The target is an SRPBCC family protein from Rhodobacterales.

Target sequence: MRKIGYAAEMQIEKSYRLPFARQRVFTAWVSSETVVAPAIRMFVEPWVGGAYHLFMDDTDAPSMAGTFLEVSEHQSLRYTWEWFGDGHVSEVAVQFTDDGEGTLISLSHGGFHSVESYQAHDLGWDSYVRGVTNILKRQAPK

Starting binder: HFTRRERERIRALQLLKLLYVIPKDMGDEEVKEKLRSILSSFANKFPDDDEIQRRVAKVMEIVNQ

Here is the predicted structure of the unmutated complex.
Amino acid sequence: MRKIGYAAEMQIEKSYRLPFARQRVFTAWVSSETVVAPAIRMFVEPWVGGAYHLFMDDTDAPSMAGTFLEVSEHQSLRYTWEWFGDGHVSEVAVQFTDDGEGTLISLSHGGFHSVESYQAHDLGWDSYVRGVTNILKRQAPK
Amino acid sequence: HFTRRERERIRALQLLKLLYVIPKDMGDEEVKEKLRSILSSFANKFPDDDEIQRRVAKVMEIVNQ
Repeated sequence: MRKIGYAAEMQIEKSYRLPFARQRVFTAWVSSETVVAPAIRMFVEPWVGGAYHLFMDDTDAPSMAGTFLEVSEHQSLRYTWEWFGDGHVSEVAVQFTDDGEGTLISLSHGGFHSVESYQAHDLGWDSYVRGVTNILKRQAPK
Repeated sequence: HFTRRERERIRALQLLKLLYVIPKDMGDEEVKEKLRSILSSFANKFPDDDEIQRRVAKVMEIVNQ
């Protein structure tokens, strides 16, 4: 008997290749100093139970609040994703593997129930990774 | 303590803040078409919401430059 509630949940599955060492990419992803627009501030505690908070305004409440479920240094992350007041919690998983001298990022973000939310987050991840790339380029010797 | 519609509105507002930066960052035509579709959906779901309509218009203005 198939389970009732086989939901049409949408899940983002994406890969990105960055020309930076895996340790640099992981460290940037979990650093409170890695602030990519539209965020104006980050608060990140990269350990199980720690915060992954994104602020898009100057209030004390995060616009997006996450909690780390898994942190394997330089290798993988898993954390929750909840927009303030939304009442909906989704889950992000990120894996960092070597790609020659660079990094292959394998990202999943699941639990979407609307096409608009799925598409907005899909575009948002591209923008975020470009932002991380630009930050790391400014820090790289060449 | 929020209704489902209130939660959808809050999510839309947060996503509209995110979408505002995308046309400046990734402005190819395929991205713009996806943005127009998303923006139209938010506007249609909240036709009498002045703040959502204003934010949709701001992003749409950039998309259509």

All structures and binding outcomes here are computer predictions, not measurements.

Q: How does the starting binder respond to Leu15Thr and Asp25Leu, both in its first helix?

A: This variant is predicted to bind worse, so the start remains the reference, the best design so far. Leu15 rests against the target's Trp83, Ser117, Ala120 and His121, whereas the smaller threonine only grazes that area. Leu25 cannot keep aspartate's salt bridge to target Arg130 or its hydrogen bond to Ser127.

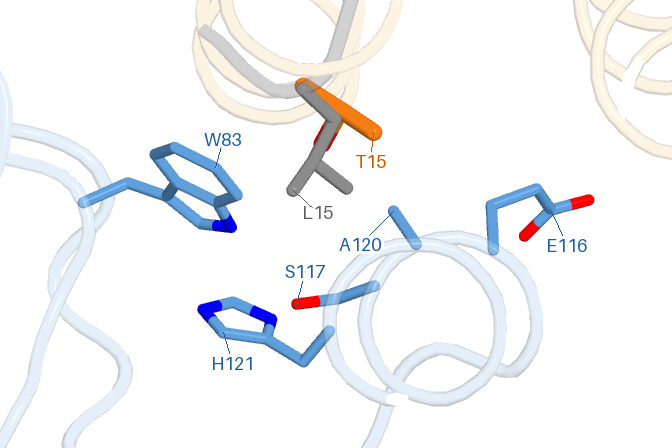
Leu15Thr, with the old side chain in gray, the new in orange, and target Trp83, Ser117, Ala120 and His121 in blue. These views use one predicted model apiece and draw its polar contacts as dashes; the text follows the consensus of the predictions, so the two can differ.

Q: What about Met26Arg, in the loop after that helix, with Val31Met in the second helix?

A: Predicted binding is worse. Met26 lies against the target's Asp126, Ser127 and Arg130, but arginine finds no stable contact, perhaps repelled by Arg130. Met31 touches target Leu123 just as valine does.

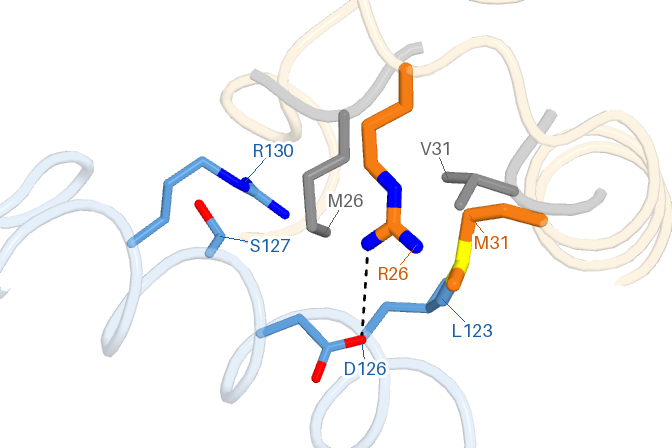
Met26Arg and Val31Met near target Leu123, Asp126, Ser127 and Arg130.

Q: How do the first-helix swaps Ile10Leu and Ile22Tyr fare?

A: They are predicted to bind far worse. Leu10 still meets target Gly85. Tyr22 keeps target Leu123, adds Gly124 and Ser127, and hydrogen-bonds to the Gly124 backbone. However, binder Leu15 loses target Trp83 and His121, so the ring may gain its contacts by displacing the helix.

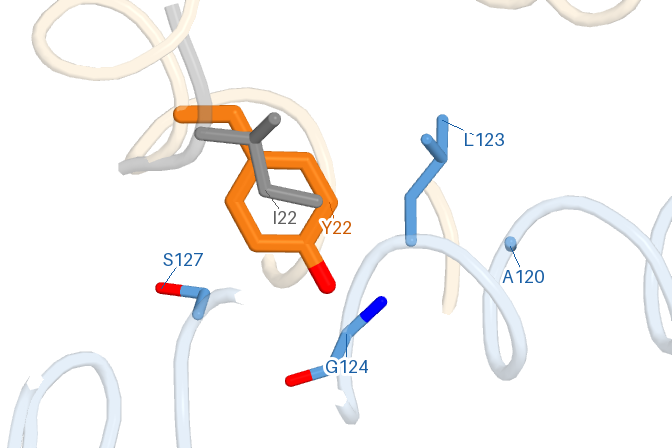
Ile22Tyr beside target Leu123, Gly124 and Ser127.

Q: What follows from Phe2Leu and Arg7Lys, near the binder's N-terminus?

A: Predicted binding is about the same, and the reference stays. Leu2 only brushes target Gly85, where phenylalanine packs, and Lys7 keeps target Asp86 but loses Gly87. This edge seems to tolerate modest changes.

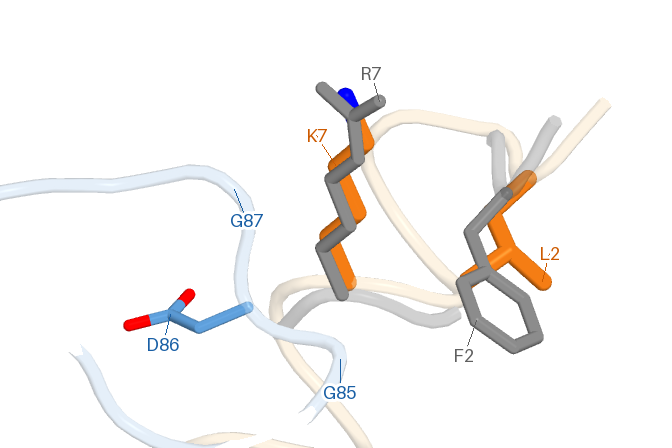
Phe2Leu and Arg7Lys by target Gly85, Asp86 and Gly87.

Q: What do Leu15Lys and Leu19Met do, a helical turn apart?

A: The variant is predicted to bind far worse. It has no reliable pose, so its contacts are unknown. Both original leucines touch target Ala120, and a long, positive lysine may fit poorly between that residue and target Trp83.

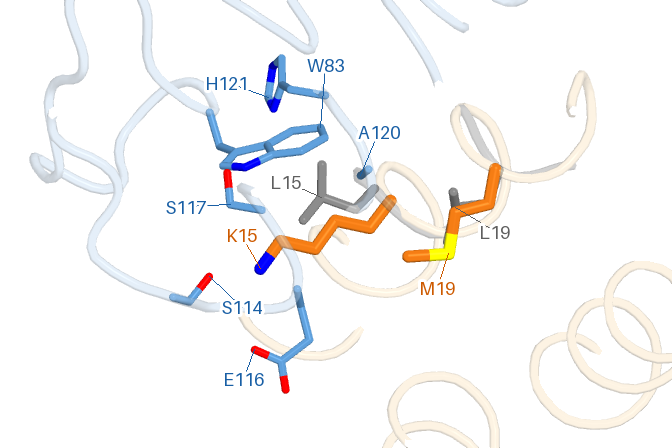
Leu15Lys and Leu19Met with target Trp83, Ser117, Ala120 and His121.

Q: And Leu19Glu with Met26Ile?

A: Binding is predicted to be far worse, with no trustworthy placement. Glutamate would put a charge against the methyl group of target Ala120, and branched isoleucine may not follow methionine's path along target Asp126, Ser127 and Arg130. Either could be responsible.

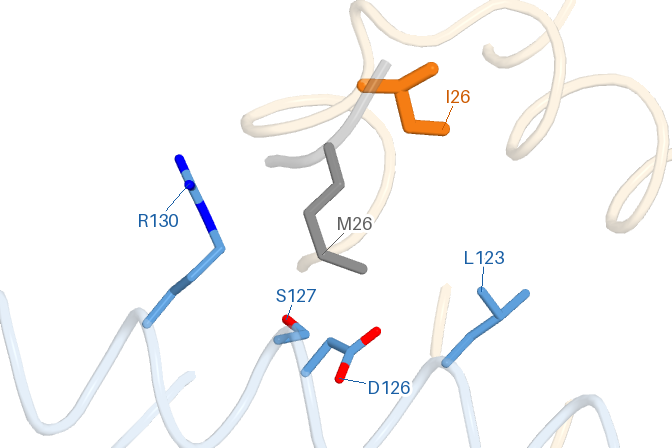
Met26Ile, laid onto the earlier design's pose, near target Asp126, Ser127 and Arg130.

Q: What comes of pairing Leu15Phe with Leu18Ala?

A: The pair is predicted to bind far worse, and its docking is uncertain. Phenylalanine may crowd the space by target Trp83 and His121, while alanine is probably too short to replace Leu18 against target Pro38 and Gly124.

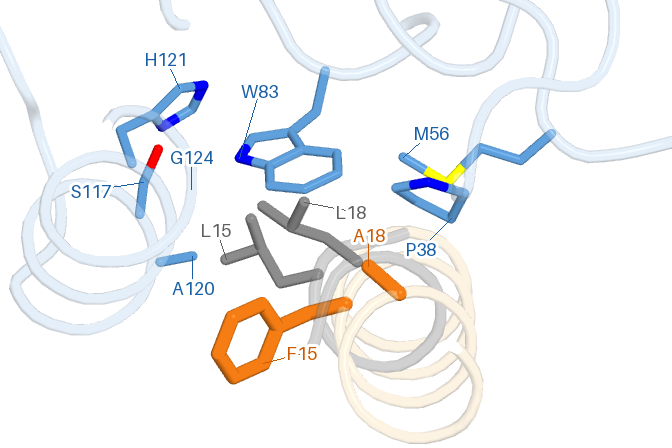
Leu15Phe and Leu18Ala among target Pro38, Trp83, His121 and Gly124.

Q: How does the binder take Leu15Asp and Val21Gln, both in the first helix?

A: It is predicted to bind better, and this variant becomes the reference. Asp15 replaces leucine's packing with hydrogen bonds to the target's Trp83, Ser117 and His121. These polar groups plausibly favor a short carboxylate over the threonine, lysine and phenylalanine tried earlier. Binder Leu18 shifts onto target Trp83 and His121, while Gln21 keeps target Ala37 but loses Pro38. Neither swap is tested alone.

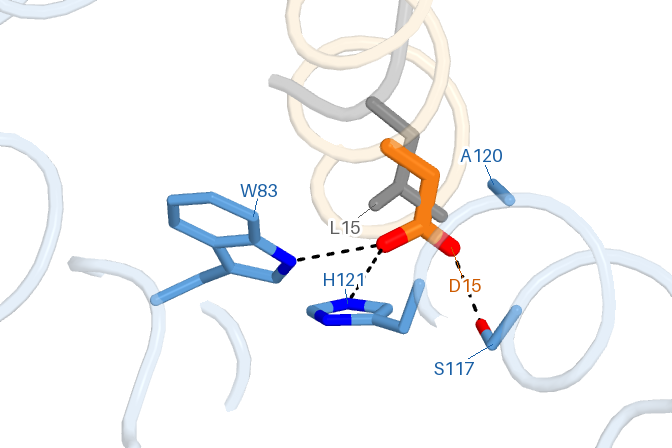
Leu15Asp with target Trp83, Ser117, Ala120 and His121.

Q: On this reference, what is the effect of Arg11His and Asp25Glu in the first helix?

A: The prediction is far worse binding. His11 exchanges arginine's salt bridge with target Asp86 for a hydrogen bond and also touches target Trp83 and His88. Glu25 keeps the backbone hydrogen bond to target Arg130. Binder Ile10 loses target Gly85 and Asp15 its bond to target His121, suggesting a shifted helix.

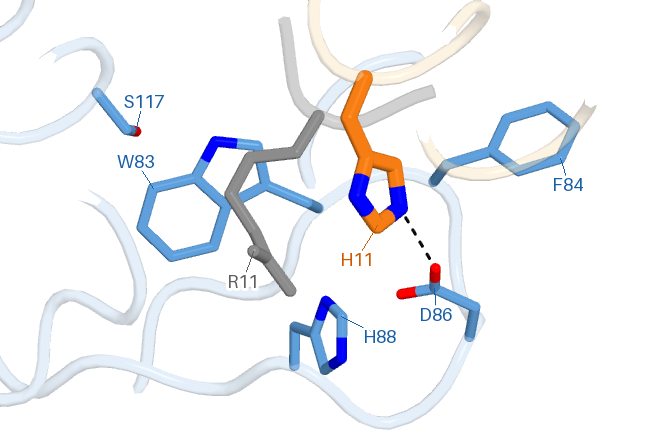
Arg11His near target Trp83, Asp86 and His88.

Q: How does Arg7Lys with Arg11Tyr compare?

A: This variant is predicted to bind far worse. Tyr11 hydrogen-bonds to target Asp86 and reaches His113, but the salt bridge goes, and Lys7 hardly meets Asp86. The binder's Ile10 and Asp15 lose the same contacts as with histidine. Since Lys7 is tolerated in an earlier variant, tyrosine is the likelier cause.

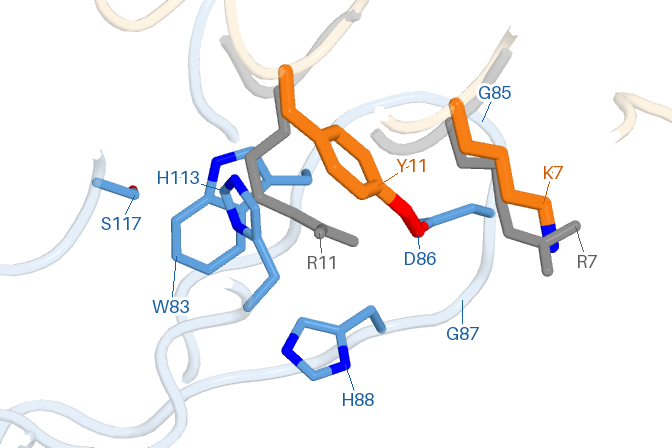
Arg7Lys and Arg11Tyr around target Asp86 and His113.

Q: What happens with Leu18Gln in the first helix and Leu35Ile in the second?

A: They are predicted to bind worse. Gln18 leaves the target's Trp83 and His121 for Gly124, and Ile35 retains only a faint touch on target Leu123. Both swaps appear to thin the hydrophobic packing.

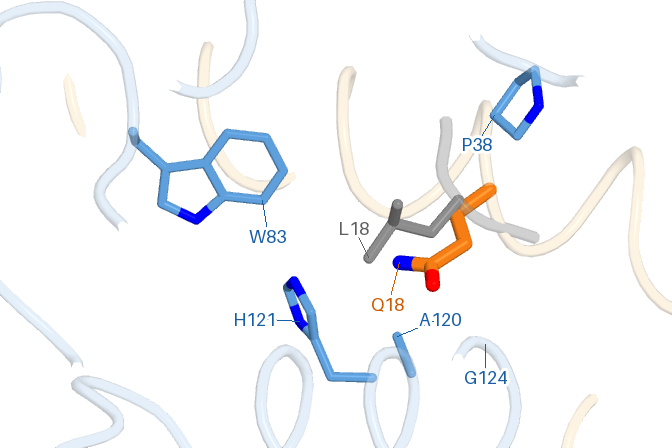
Leu18Gln with target Trp83, His121 and Gly124.

Q: What if Ile22Phe and Leu35Phe place a ring on each of those helices?

A: Predicted binding is far worse. Both original side chains press on target Leu123. Phe35 still does, but Phe22 has no lasting target contact, and binder Arg7 and Ile10 lose theirs with target Asp86 and Gly85. The rings may be too bulky to share Leu123.

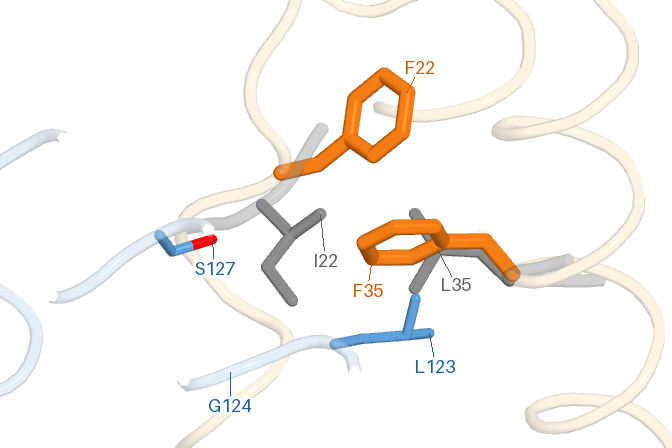
Ile22Phe and Leu35Phe around target Leu123.

Q: What results from Ile22Pro with Lys58Glu, in the third helix?

A: The variant is predicted to bind worse. Pro22 gives up target Leu123 and, lacking a backbone NH, may distort its helix. Position 58 makes no consistent target contact before or after, which points to the proline without proving it.

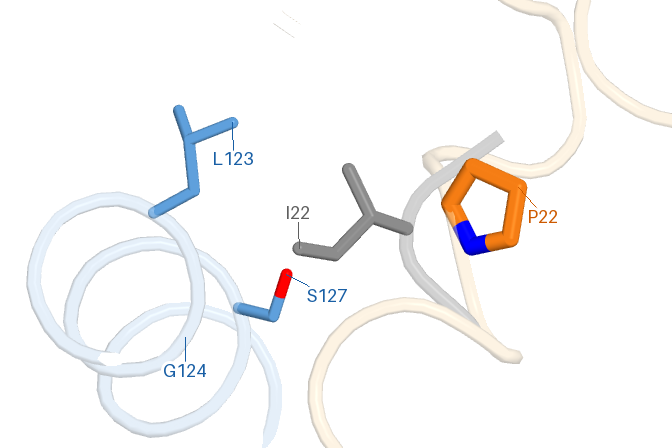
Ile22Pro near target Leu123, Gly124 and Ser127.

Q: How do Arg11Trp and Leu35Gln perform?

A: Together they are predicted to bind far worse. Trp11 abandons target Asp86 for Trp83 and His113, and polar Gln35 scarcely reaches target Leu123. As with the other rings at position 11, binder Ile10 parts from target Gly85.

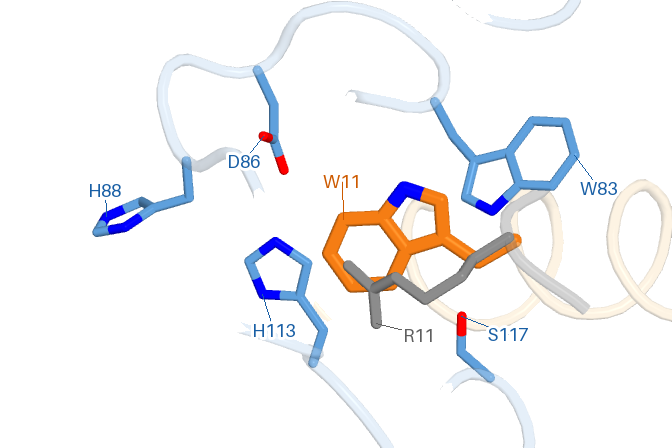
Arg11Trp with target Trp83, Asp86 and His113.

Q: What do Arg11Thr and Met26Phe bring?

A: Predicted binding is better, making this variant the reference. Thr11 hydrogen-bonds to target Asp86, so the salt bridge is dispensable here, and the earlier losses may reflect ring bulk. Phe26 covers the target's Asp126, Ser127 and Arg130 as methionine does, perhaps offering a flatter face than arginine or isoleucine. Salt bridges also return from binder Lys17 to target Asp57 and from binder Asp25 to target Arg130. The credit cannot be divided between the swaps.

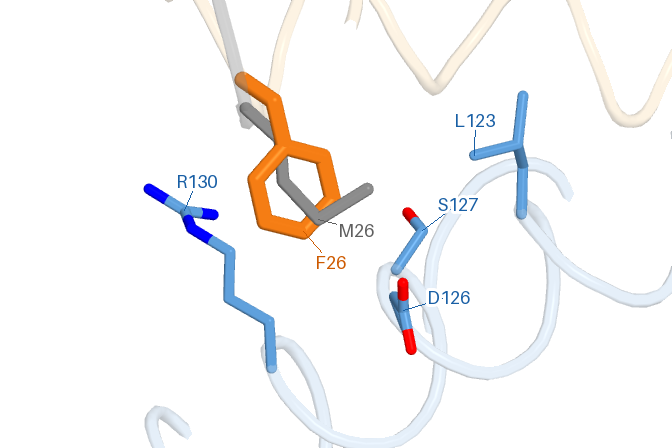
Met26Phe against target Asp126, Ser127 and Arg130.

Q: Building on that, how do Arg7Asn and Leu19Tyr fare?

A: They are predicted to bind far worse, and no dependable pose emerges. Asparagine may fall short of target Asp86, which Arg7 touches, and tyrosine may be too large for Leu19's place against target Ala120. Every variant replacing Leu19 loses its pose, though each carries a second swap.

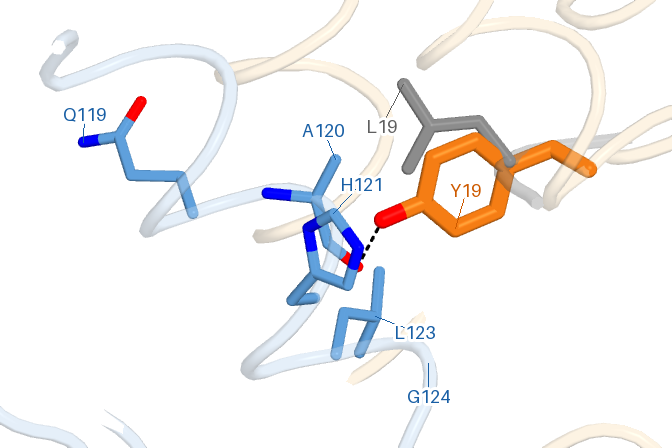
Leu19Tyr near target Gln119, Ala120 and Leu123.

Q: What about Ile22Leu with Phe42His, in the second helix?

A: This pair is predicted to bind far worse. Leu22 keeps target Leu123 and adds Ser127, and His42 meets target Glu116 as phenylalanine does. Binder Asp15 and Asp25 lose hydrogen bonds to target His121 and Ser127, respectively, but the contacts do not clearly explain so large a drop.

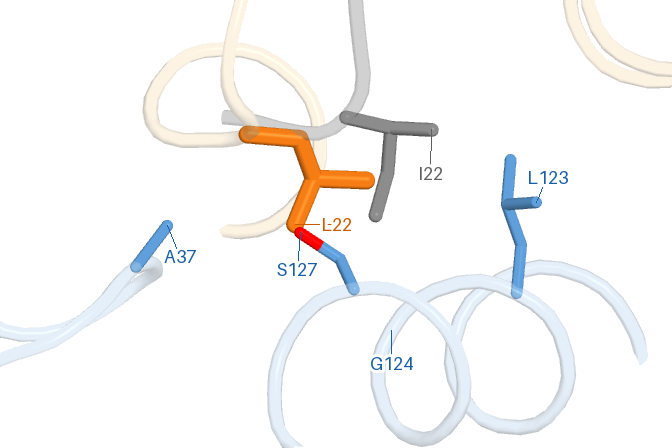
Ile22Leu, with the old binder laid onto the new pose, near target Leu123 and Ser127.

Q: What is the effect of Ile38Val and Phe42Leu, a turn apart in the second helix?

A: The variant is predicted to bind better and becomes the reference. Val38 keeps target Gln119 and adds Glu116, Leu42 stays on Glu116, and binder Phe2 regains target Gly85. Smaller nonpolar side chains may let this helix settle more snugly, though their separate effects are unknown.

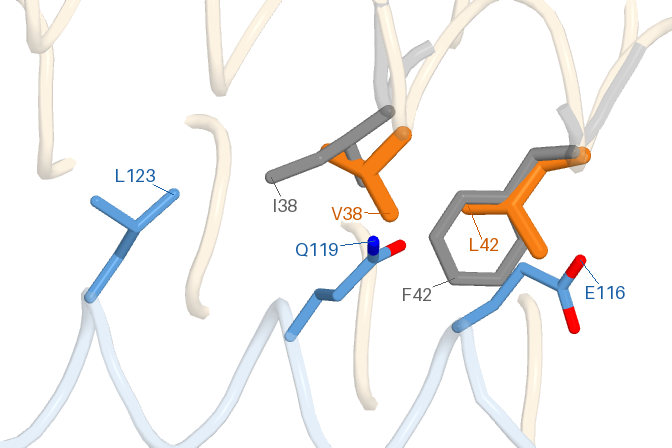
Ile38Val and Phe42Leu by target Glu116, Gln119 and Leu123.

That variant is the best overall. It carries Arg11Thr, Leu15Asp, Val21Gln, Met26Phe, Ile38Val and Phe42Leu, has a confidently modelled interface, and is predicted to bind far better than the start.

Final binder: HFTRRERERITALQDLKLLYQIPKDFGDEEVKEKLRSVLSSLANKFPDDDEIQRRVAKVMEIVNQ

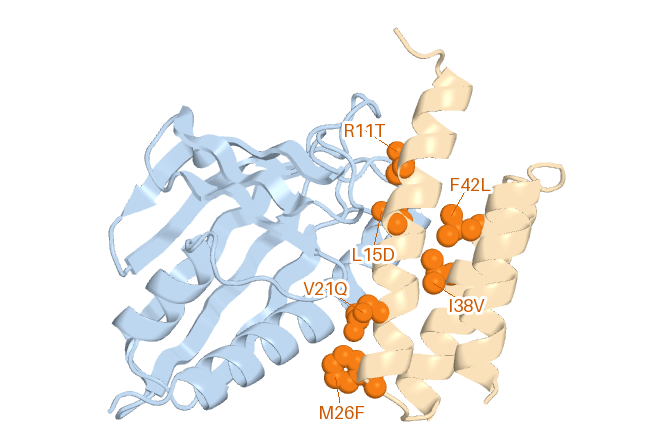
The final complex, with the target pale blue, the binder pale orange, and side chains that differ from the start as orange spheres.

Because the swaps come in pairs, preferences at single positions are inferences. Along the binder's first helix, the predictions favor a small hydrogen-bonding threonine at 11 for target Asp86, and aspartate at 15 for target Trp83 and Ser117. The Asp15 bond to target His121 is absent from the final model, so it seems optional. Next come aliphatic side chains: Leu18 against target Pro38, Trp83 and His121, Leu19 against target Ala120, and Ile22, joined by Leu35 of the second helix, against target Leu123.

Beyond these, the predictions favor Asp25 for target Ser127 and Arg130, with a broad nonpolar Phe26 alongside. On the second helix they favor compact Val38 and Leu42 near target Glu116, which binder Ser41 and Lys45 hold by a hydrogen bond and a salt bridge.

They disfavor rings at binder positions 11, 15, 19 and 22, positive charge at 15 or 26, proline at 22, and smaller or polar replacements for the leucines at 18 and 35. Extra contacts from a bulky side chain tend not to pay when the rest of the helix loses its fit.